# Side-chain replacements in a nanobody against an SRPBCC family protein

The starting design is a 124-residue nanobody that rests against an SRPBCC family protein from Alphaproteobacteria, mainly through its CDR3 loop. All structures and outcomes here are computed, with binding changes reflecting how a structure prediction model rates each variant's interface.

Target: MTTIQKTVRINADIDSVWAKISDTAGISNLIGFLASSVQNGDTRTCTLDQGGELVEKIISVDPKLKRVMYSITKSPLNMEFHAASMQVNETENGSELVWTVDLLPPESVEHMEPMLAGACADMETTLAS

Starting nanobody: QVQLVESGGGLVQTGDSLRLSCAASGRIFKDFAMGWFRQAPGKERELVAAISSDGGSTYYADFAKGRFTISRDNAKNMLYLRMSSLKPEDTAVYYCAAAPALSDAENKGLILYWGQGTQVTVSS

This is the structural model for those sequences.
Amino acid sequence: MTTIQKTVRINADIDSVWAKISDTAGISNLIGFLASSVQNGDTRTCTLDQGGELVEKIISVDPKLKRVMYSITKSPLNMEFHAASMQVNETENGSELVWTVDLLPPESVEHMEPMLAGACADMETTLAS
Amino acid sequence: QVQLVESGGGLVQTGDSLRLSCAASGRIFKDFAMGWFRQAPGKERELVAAISSDGGSTYYADFAKGRFTISRDNAKNMLYLRMSSLKPEDTAVYYCAAAPALSDAENKGLILYWGQGTQVTVSS
């Protein structure tokens, strides 16, 4: 099992960042490579430009912890296992997002880590605005 | 925010050479495999060539082998496509693309970022 963790520093207060992270249906507003996101109940379907699709299950949205947990259940990567959490924390000068992903098989890291890097780069801006 | 901007397209004649460039914004360019795709009017966008994040592996579509060379400069955040022996059938809009890994670029299954394209026109 392989774990990827990224930390994004955000120049915004925790309540504004949590409002954006907890709006799980709106994830395509935060991540530039997502063309759309549609959520029906706990199932979120995201599309990439030119046809790729991610289907995800929202497992929890916890306002006390300021944490979202989700899993990709269908994707072009065809993973055996995926679980991810987005934890929002207050910092001295703003907020941070700690994004943790556990996945199988280990070979999926080659694909998932650059995706997370791109999403984190976008979120430095989109979570702060 | 990751952005890809192509340049270097234009009108050329059969047999000419042309070099396309793609400038990437952001410090994460070196994390991605990159590719060049093309789309002629009325056709689907097709892979031309792809290159791994470190530049160590490449893939070429059959029509590009021997005529086109993909390369990258990670220090400058630049992707290149050198095209030689151009033919009228190479006329298309050429797009720069970023993917997590080389295989994701090869099969077009997981492309994260696209440029807006640059037109290449090859006259008889």

Numbering runs sequentially along each chain. The binder's Phe32, Pro100, Ala101 and Asp104 meet a helical stretch of the target spanning Glu110 to Met115, while binder Leu110, Leu112 and Tyr113 cover target Leu77, Met115 and Phe33. Each mutant is made from the template, meaning the best design so far, and compared with it.

## F32Y

Could F32Y give the binder a tighter hold on the target? No, the predicted hold is far looser. This CDR1 ring still lies against target Pro114, but binder Tyr113 loses its hydrogen bond to the backbone of target Gly118. The added hydroxyl may fit poorly on this nonpolar surface.

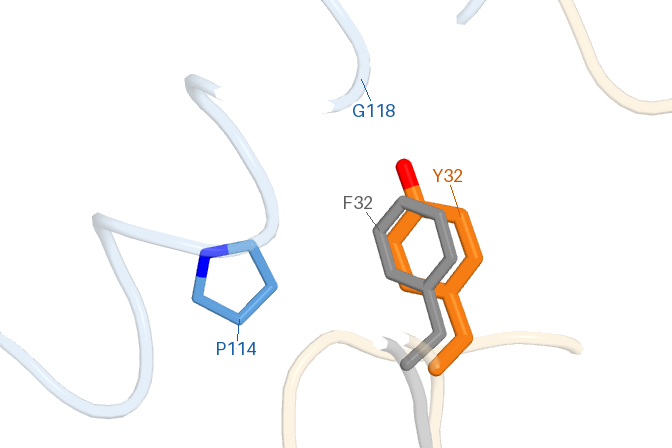
F32Y beside target Pro114 and Gly118, with the old side chain gray, the new one orange and target residues blue. Dashes in these pictures mark polar contacts in a single prediction; the discussion ignores those that don't recur across predictions.

## F32W, S103T and D104T

If this mutant were built, would it beat the template? Probably not; it is predicted to fall far short, with no reliable pose. The original residues touch target Pro114 and His111, with Asp104 supplying a hydrogen bond. A bulkier ring or the removal of that bond could be responsible.

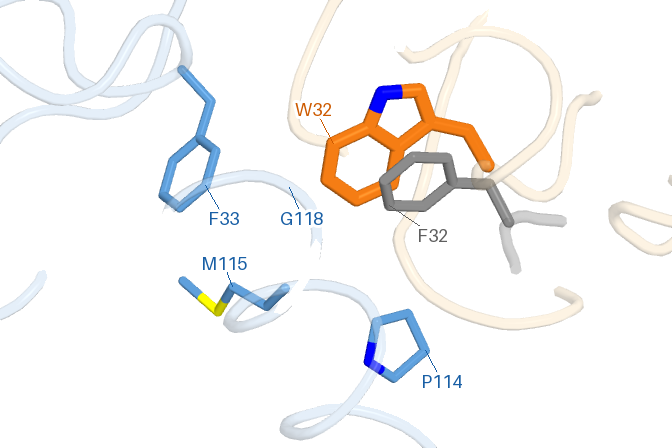
F32W with target Phe33, Pro114, Met115 and Gly118.

## A101T

Should A101T be considered a downgrade? No, it is a predicted upgrade and becomes the template. Alanine at this CDR3 position touches only target Glu110, whereas threonine also reaches His111. A small polar side chain plausibly suits these polar neighbors, although contacts elsewhere also rearrange.

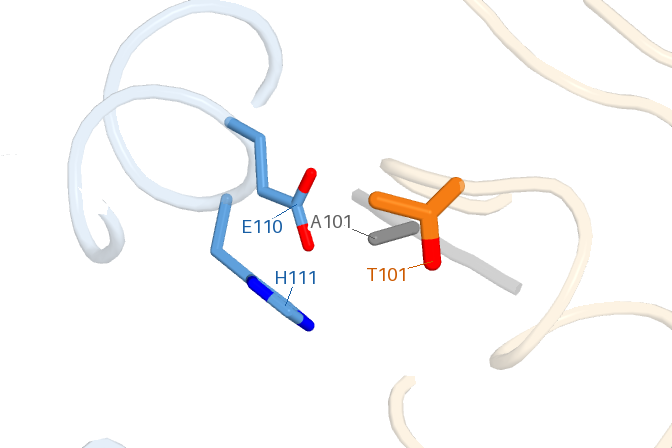
A101T with target Glu110 and His111.

## D31H

Is binding lost with D31H? Yes, predicted binding declines. Both side chains lie against target Ala117 from CDR1. The binder's Gln1 and Val2 lose hydrogen bonds to target Thr125 and Asp122, but other contacts form, so the cause is unclear.

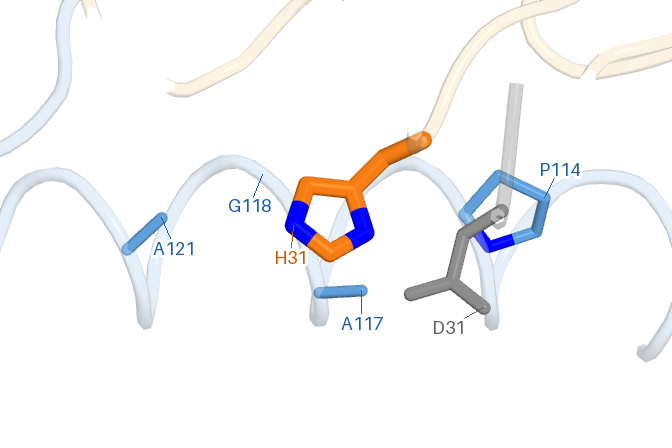
D31H with target Pro114, Ala117, Gly118 and Ala121.

## I28G

Could I28G tighten the hold? No, the modelled hold is much looser. Isoleucine in CDR1 covers target Ala117 and Ala121, while glycine makes no lasting contact. Losing that hydrophobic cover, and perhaps some loop rigidity, appears costly in this template.

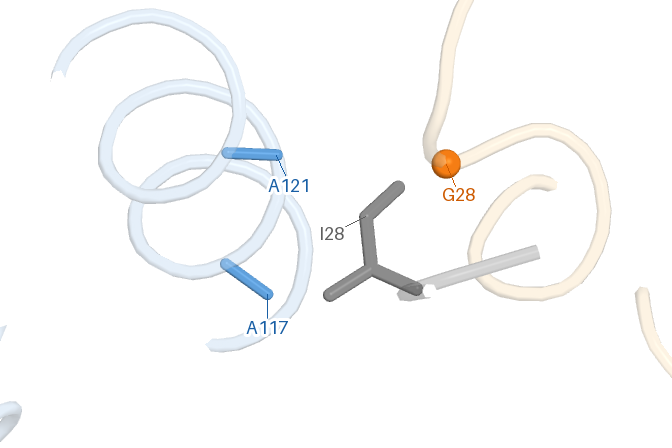
I28G with target Ala117 and Ala121.

## I28G and A99F

Would this pair outperform the template? Most likely, yes: predicted binding improves, and both replacements are kept. Gly28 again gives up the alanine patch, yet binder Phe32 gains target Gly118 and binder Leu110 gains target Pro76.

Since I28G alone does badly, A99F makes the difference. Neither residue at position 99 has a steady target contact, so the ring may act indirectly, by supporting the binder's loops.

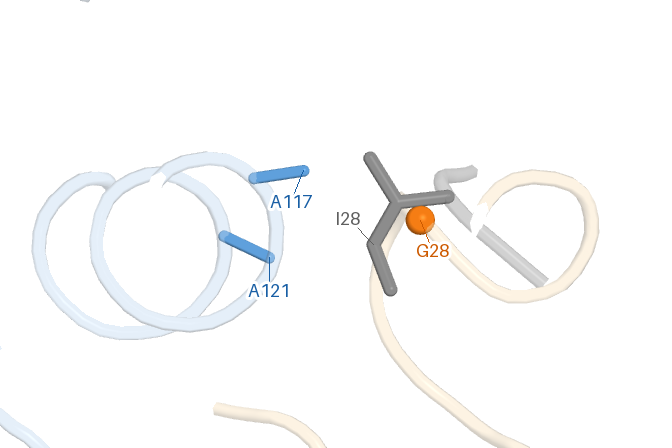
I28G, in the double mutant, with target Ala117 and Ala121.

## P100T

Is P100T a step down? Yes, it is a predicted downgrade. Proline rests on target His111; threonine adds a hydrogen bond to it and reaches Pro114, while binder Leu110 trades target Met115 for Leu77. Proline's restraint on the CDR3 backbone may be worth more than the new bond.

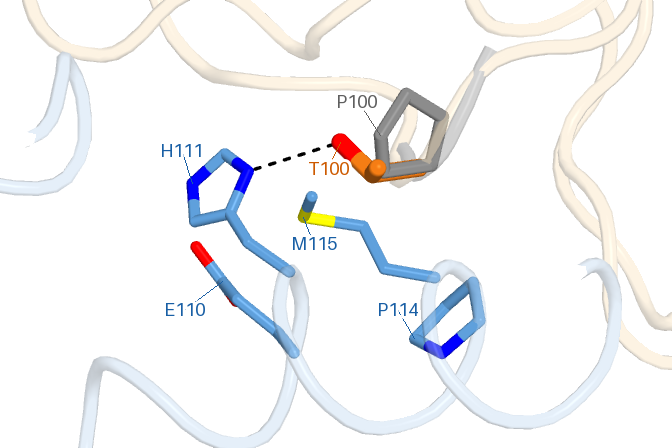
P100T with target Glu110, His111, Pro114 and Met115.

## G109H

Does G109H cost binding? Yes, computed binding falls. Glycine has no steady contact, whereas histidine hydrogen-bonds to the backbone of target Gln50 and Gly52. However, binder Leu110 leaves target Met115 and binder Ile111 leaves target Gln50, suggesting that the larger residue disturbs its CDR3 neighbors.

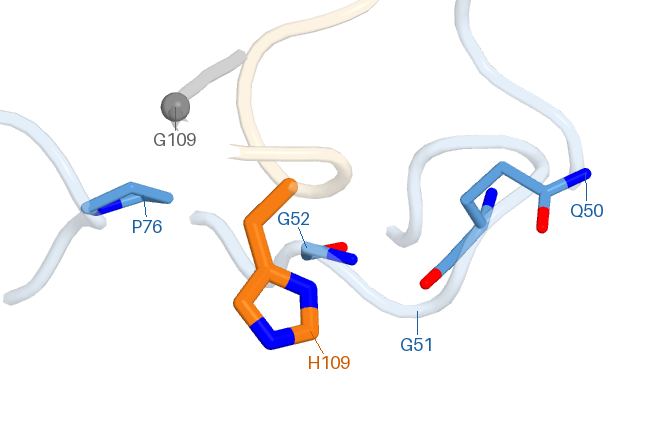
G109H with target Gln50, Gly51, Gly52 and Pro76, the old binder laid onto the new pose.

## L110Y

Could L110Y strengthen the grip? No, the expected grip is far weaker. Leucine sits against target Pro76 and Met115, and tyrosine adds Leu77 and His111. Despite touching more, a rigid ring with a polar tip may suit this largely hydrophobic site poorly.

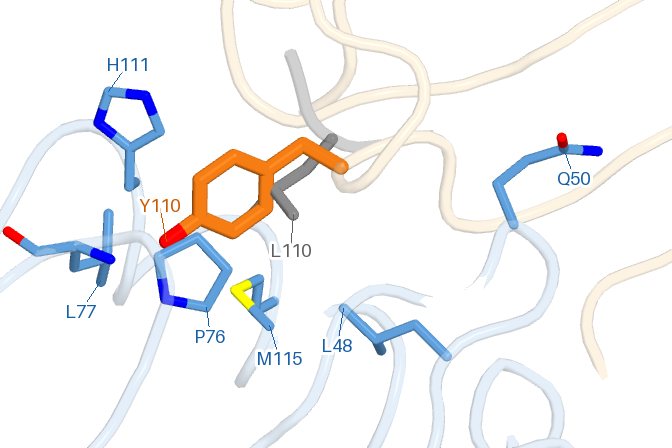
L110Y with target Leu48, Gln50, Pro76, Leu77, His111 and Met115.

## T101A

Would a T101A mutant beat the template? Probably not; they are predicted to be even, so threonine stays. Alanine keeps target Glu110 and releases His111. Threonine's earlier advantage seems to depend on context, since the template now carries Gly28 and Phe99.

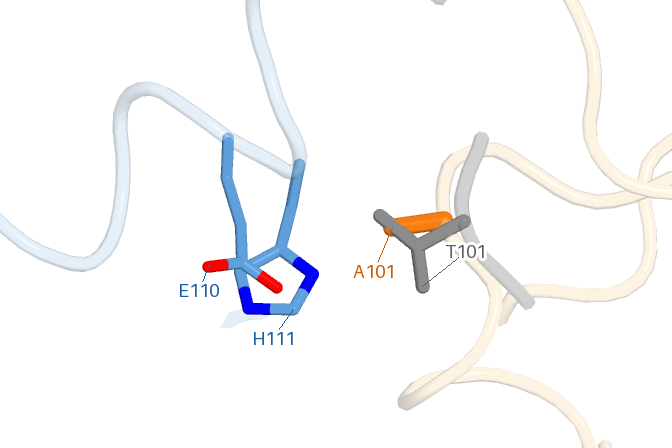
T101A with target Glu110 and His111.

## G56S and T101A

Is this pair a downgrade? No, it is modelled as a lateral move, and the template stands. Ala101 again releases target His111, while binder Ser103 gains a hydrogen bond to target Glu110. Position 56 in CDR2 stays off the interface, and serine there adds no evident benefit to T101A alone.

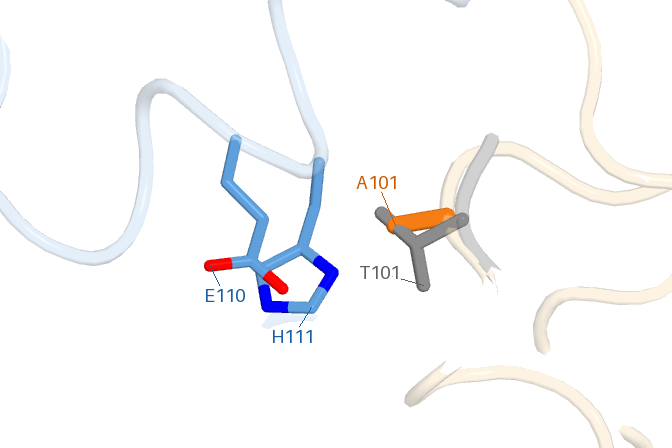
T101A, in the double mutant, with target Glu110 and His111.

## Y113S

Is binding lost with Y113S? Yes, predicted binding drops sharply. This CDR3 tyrosine touches target Gly32 and Phe33 and hydrogen-bonds to Asp122 and the Gly118 backbone. Serine bonds to target Asp49 instead, and the pose shifts. The large aromatic side chain probably anchors the binder's orientation.

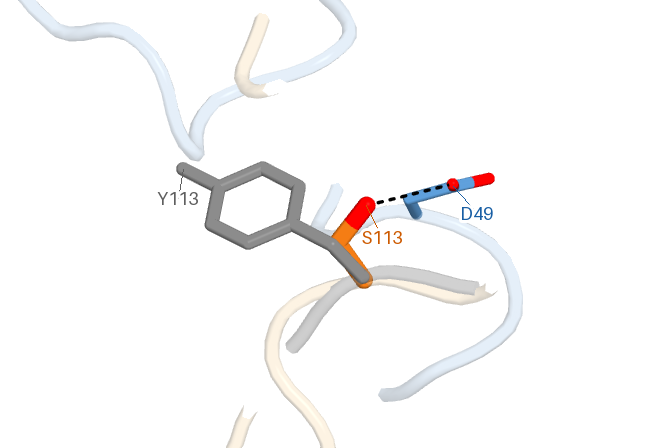
Y113S with target Asp49, the old binder laid onto the new pose.

## D31S, P100I and L110F

Could these replacements secure a tighter hold? No, the predicted hold is far looser, and the pose is uncertain. The original residues meet target Ala117, His111, Pro76 and Met115. Removing the proline and placing a ring at 110 both echo earlier setbacks, but their effects cannot be separated here.

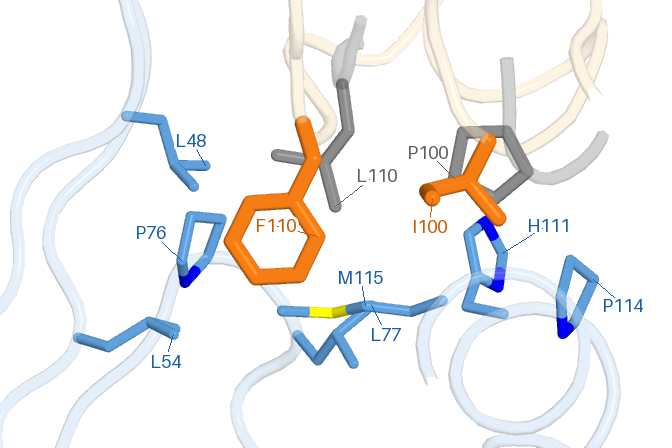
L110F and P100I with target Leu48, Leu54, Pro76, Leu77, His111, Pro114 and Met115.

## D31H, T101S and K108L

Would this mutant bind better than the template? Most likely, yes; the prediction improves, and all three replacements carry forward. His31 stays on target Ala117, Ser101 trades contact with target His111 for a hydrogen bond to Glu110, and Leu108 grazes target Gln50, where lysine made no steady contact.

Binder Ser103 also bonds to target Glu110, and binder Leu112 gains target Leu48. Hydroxyls suit a carboxylate, but no single replacement can take the credit, and D31H alone hurt an earlier template.

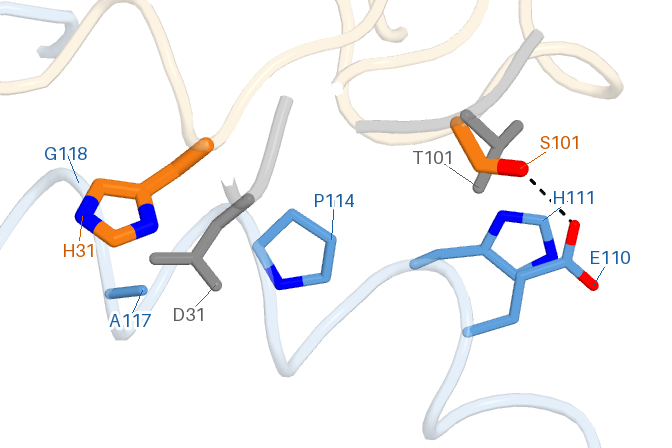
T101S and D31H with target Glu110, His111, Pro114, Ala117 and Gly118.

## H31M, G109R and L112I

Should this combination count as a downgrade? Yes, a large one by prediction. Met31 adds target Gly118 and Arg109 leans on target Pro76, but Ile112 keeps only target Phe33 and Leu48, losing Met115. Poorer hydrophobic fit at 112 and crowding at 109 are both plausible causes.

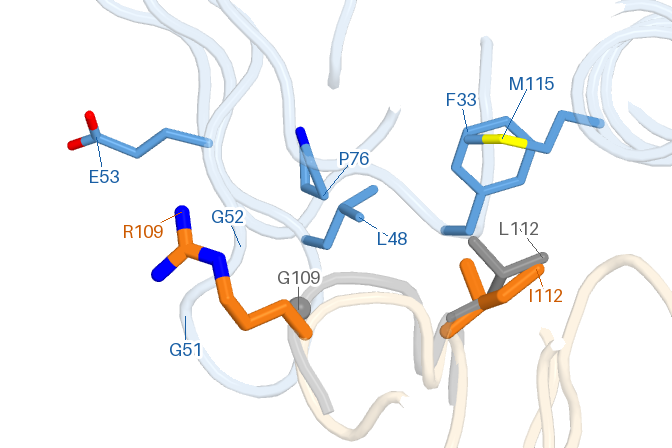
L112I and G109R with target Phe33, Leu48, Gly51, Gly52, Glu53, Pro76 and Met115.

## D104G and G109A

Does binding suffer with this pair? No, computed binding is preserved, and the template is unchanged. Gly104 gives up the hydrogen bond to target His111, while Ala109 settles against target Pro76 and binder Ser101 picks up target His111. That bond may be dispensable, or the new contacts may offset its loss.

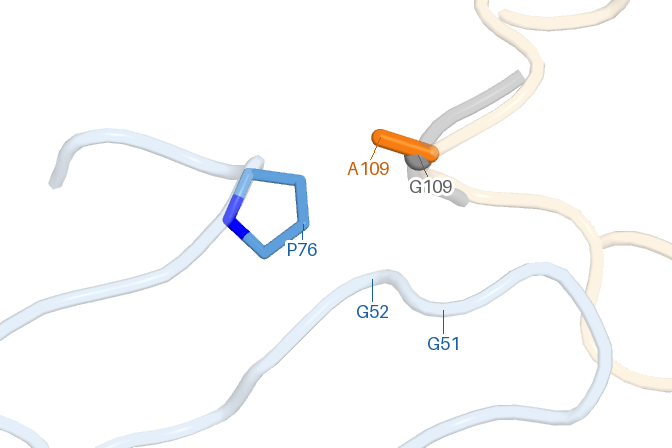
G109A with target Gly51, Gly52 and Pro76.

## P100W

Could P100W improve the hold? No, the modelled hold is far weaker, and no dependable pose emerges. Proline fits against target His111, Pro114 and Met115. Tryptophan is probably too large for that space, and it also removes proline's backbone restraint.

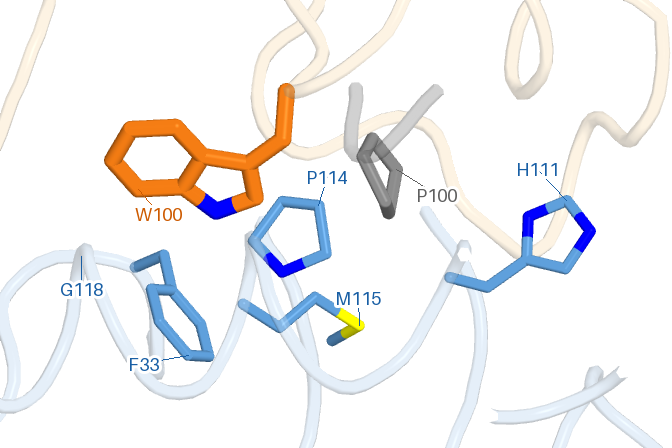
P100W with target Phe33, His111, Pro114, Met115 and Gly118.

## What this target wants from a binder

The best design carries I28G, D31H, A99F, A101S and K108L. It has a confidently modelled interface and is predicted to bind far better than the start.

Final nanobody: QVQLVESGGGLVQTGDSLRLSCAASGRGFKHFAMGWFRQAPGKERELVAAISSDGGSTYYADFAKGRFTISRDNAKNMLYLRMSSLKPEDTAVYYCAAFPSLSDAENLGLILYWGQGTQVTVSS

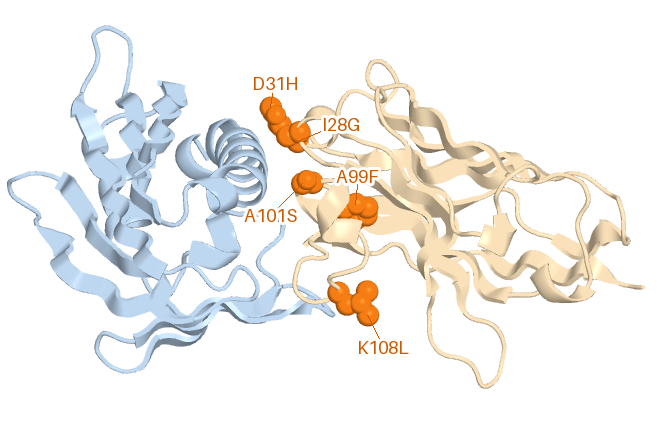
The final complex, with the target pale blue, the binder pale orange and side chains that differ from the start as orange spheres.

The predictions favor a closely fitted hydrophobic center. On the binder, that means Phe32 against target Pro114 and Gly118, Pro100 against His111, Pro114 and Met115, Leu110 against Pro76 and Leu77, Leu112 against Phe33, Leu48 and Met115, and Tyr113 against Gly32 and Phe33. Behind these, Phe99 appears to help indirectly, at least alongside Gly28.

At the polar edge, small side chains do well: binder Ser101 and Ser103 hydrogen-bond to target Glu110. Binder Asp104 bonds to target His111 and binder Arg27 forms a salt bridge with target Glu124, though neither is shown to be essential.

The predictions discourage larger rings at binder position 32, replacing Pro100, bulk at 109, aromatics at 110, and shrinking Tyr113. Extra contacts do not guarantee better predicted binding, and a replacement that hurts alone can still belong to a favorable combination.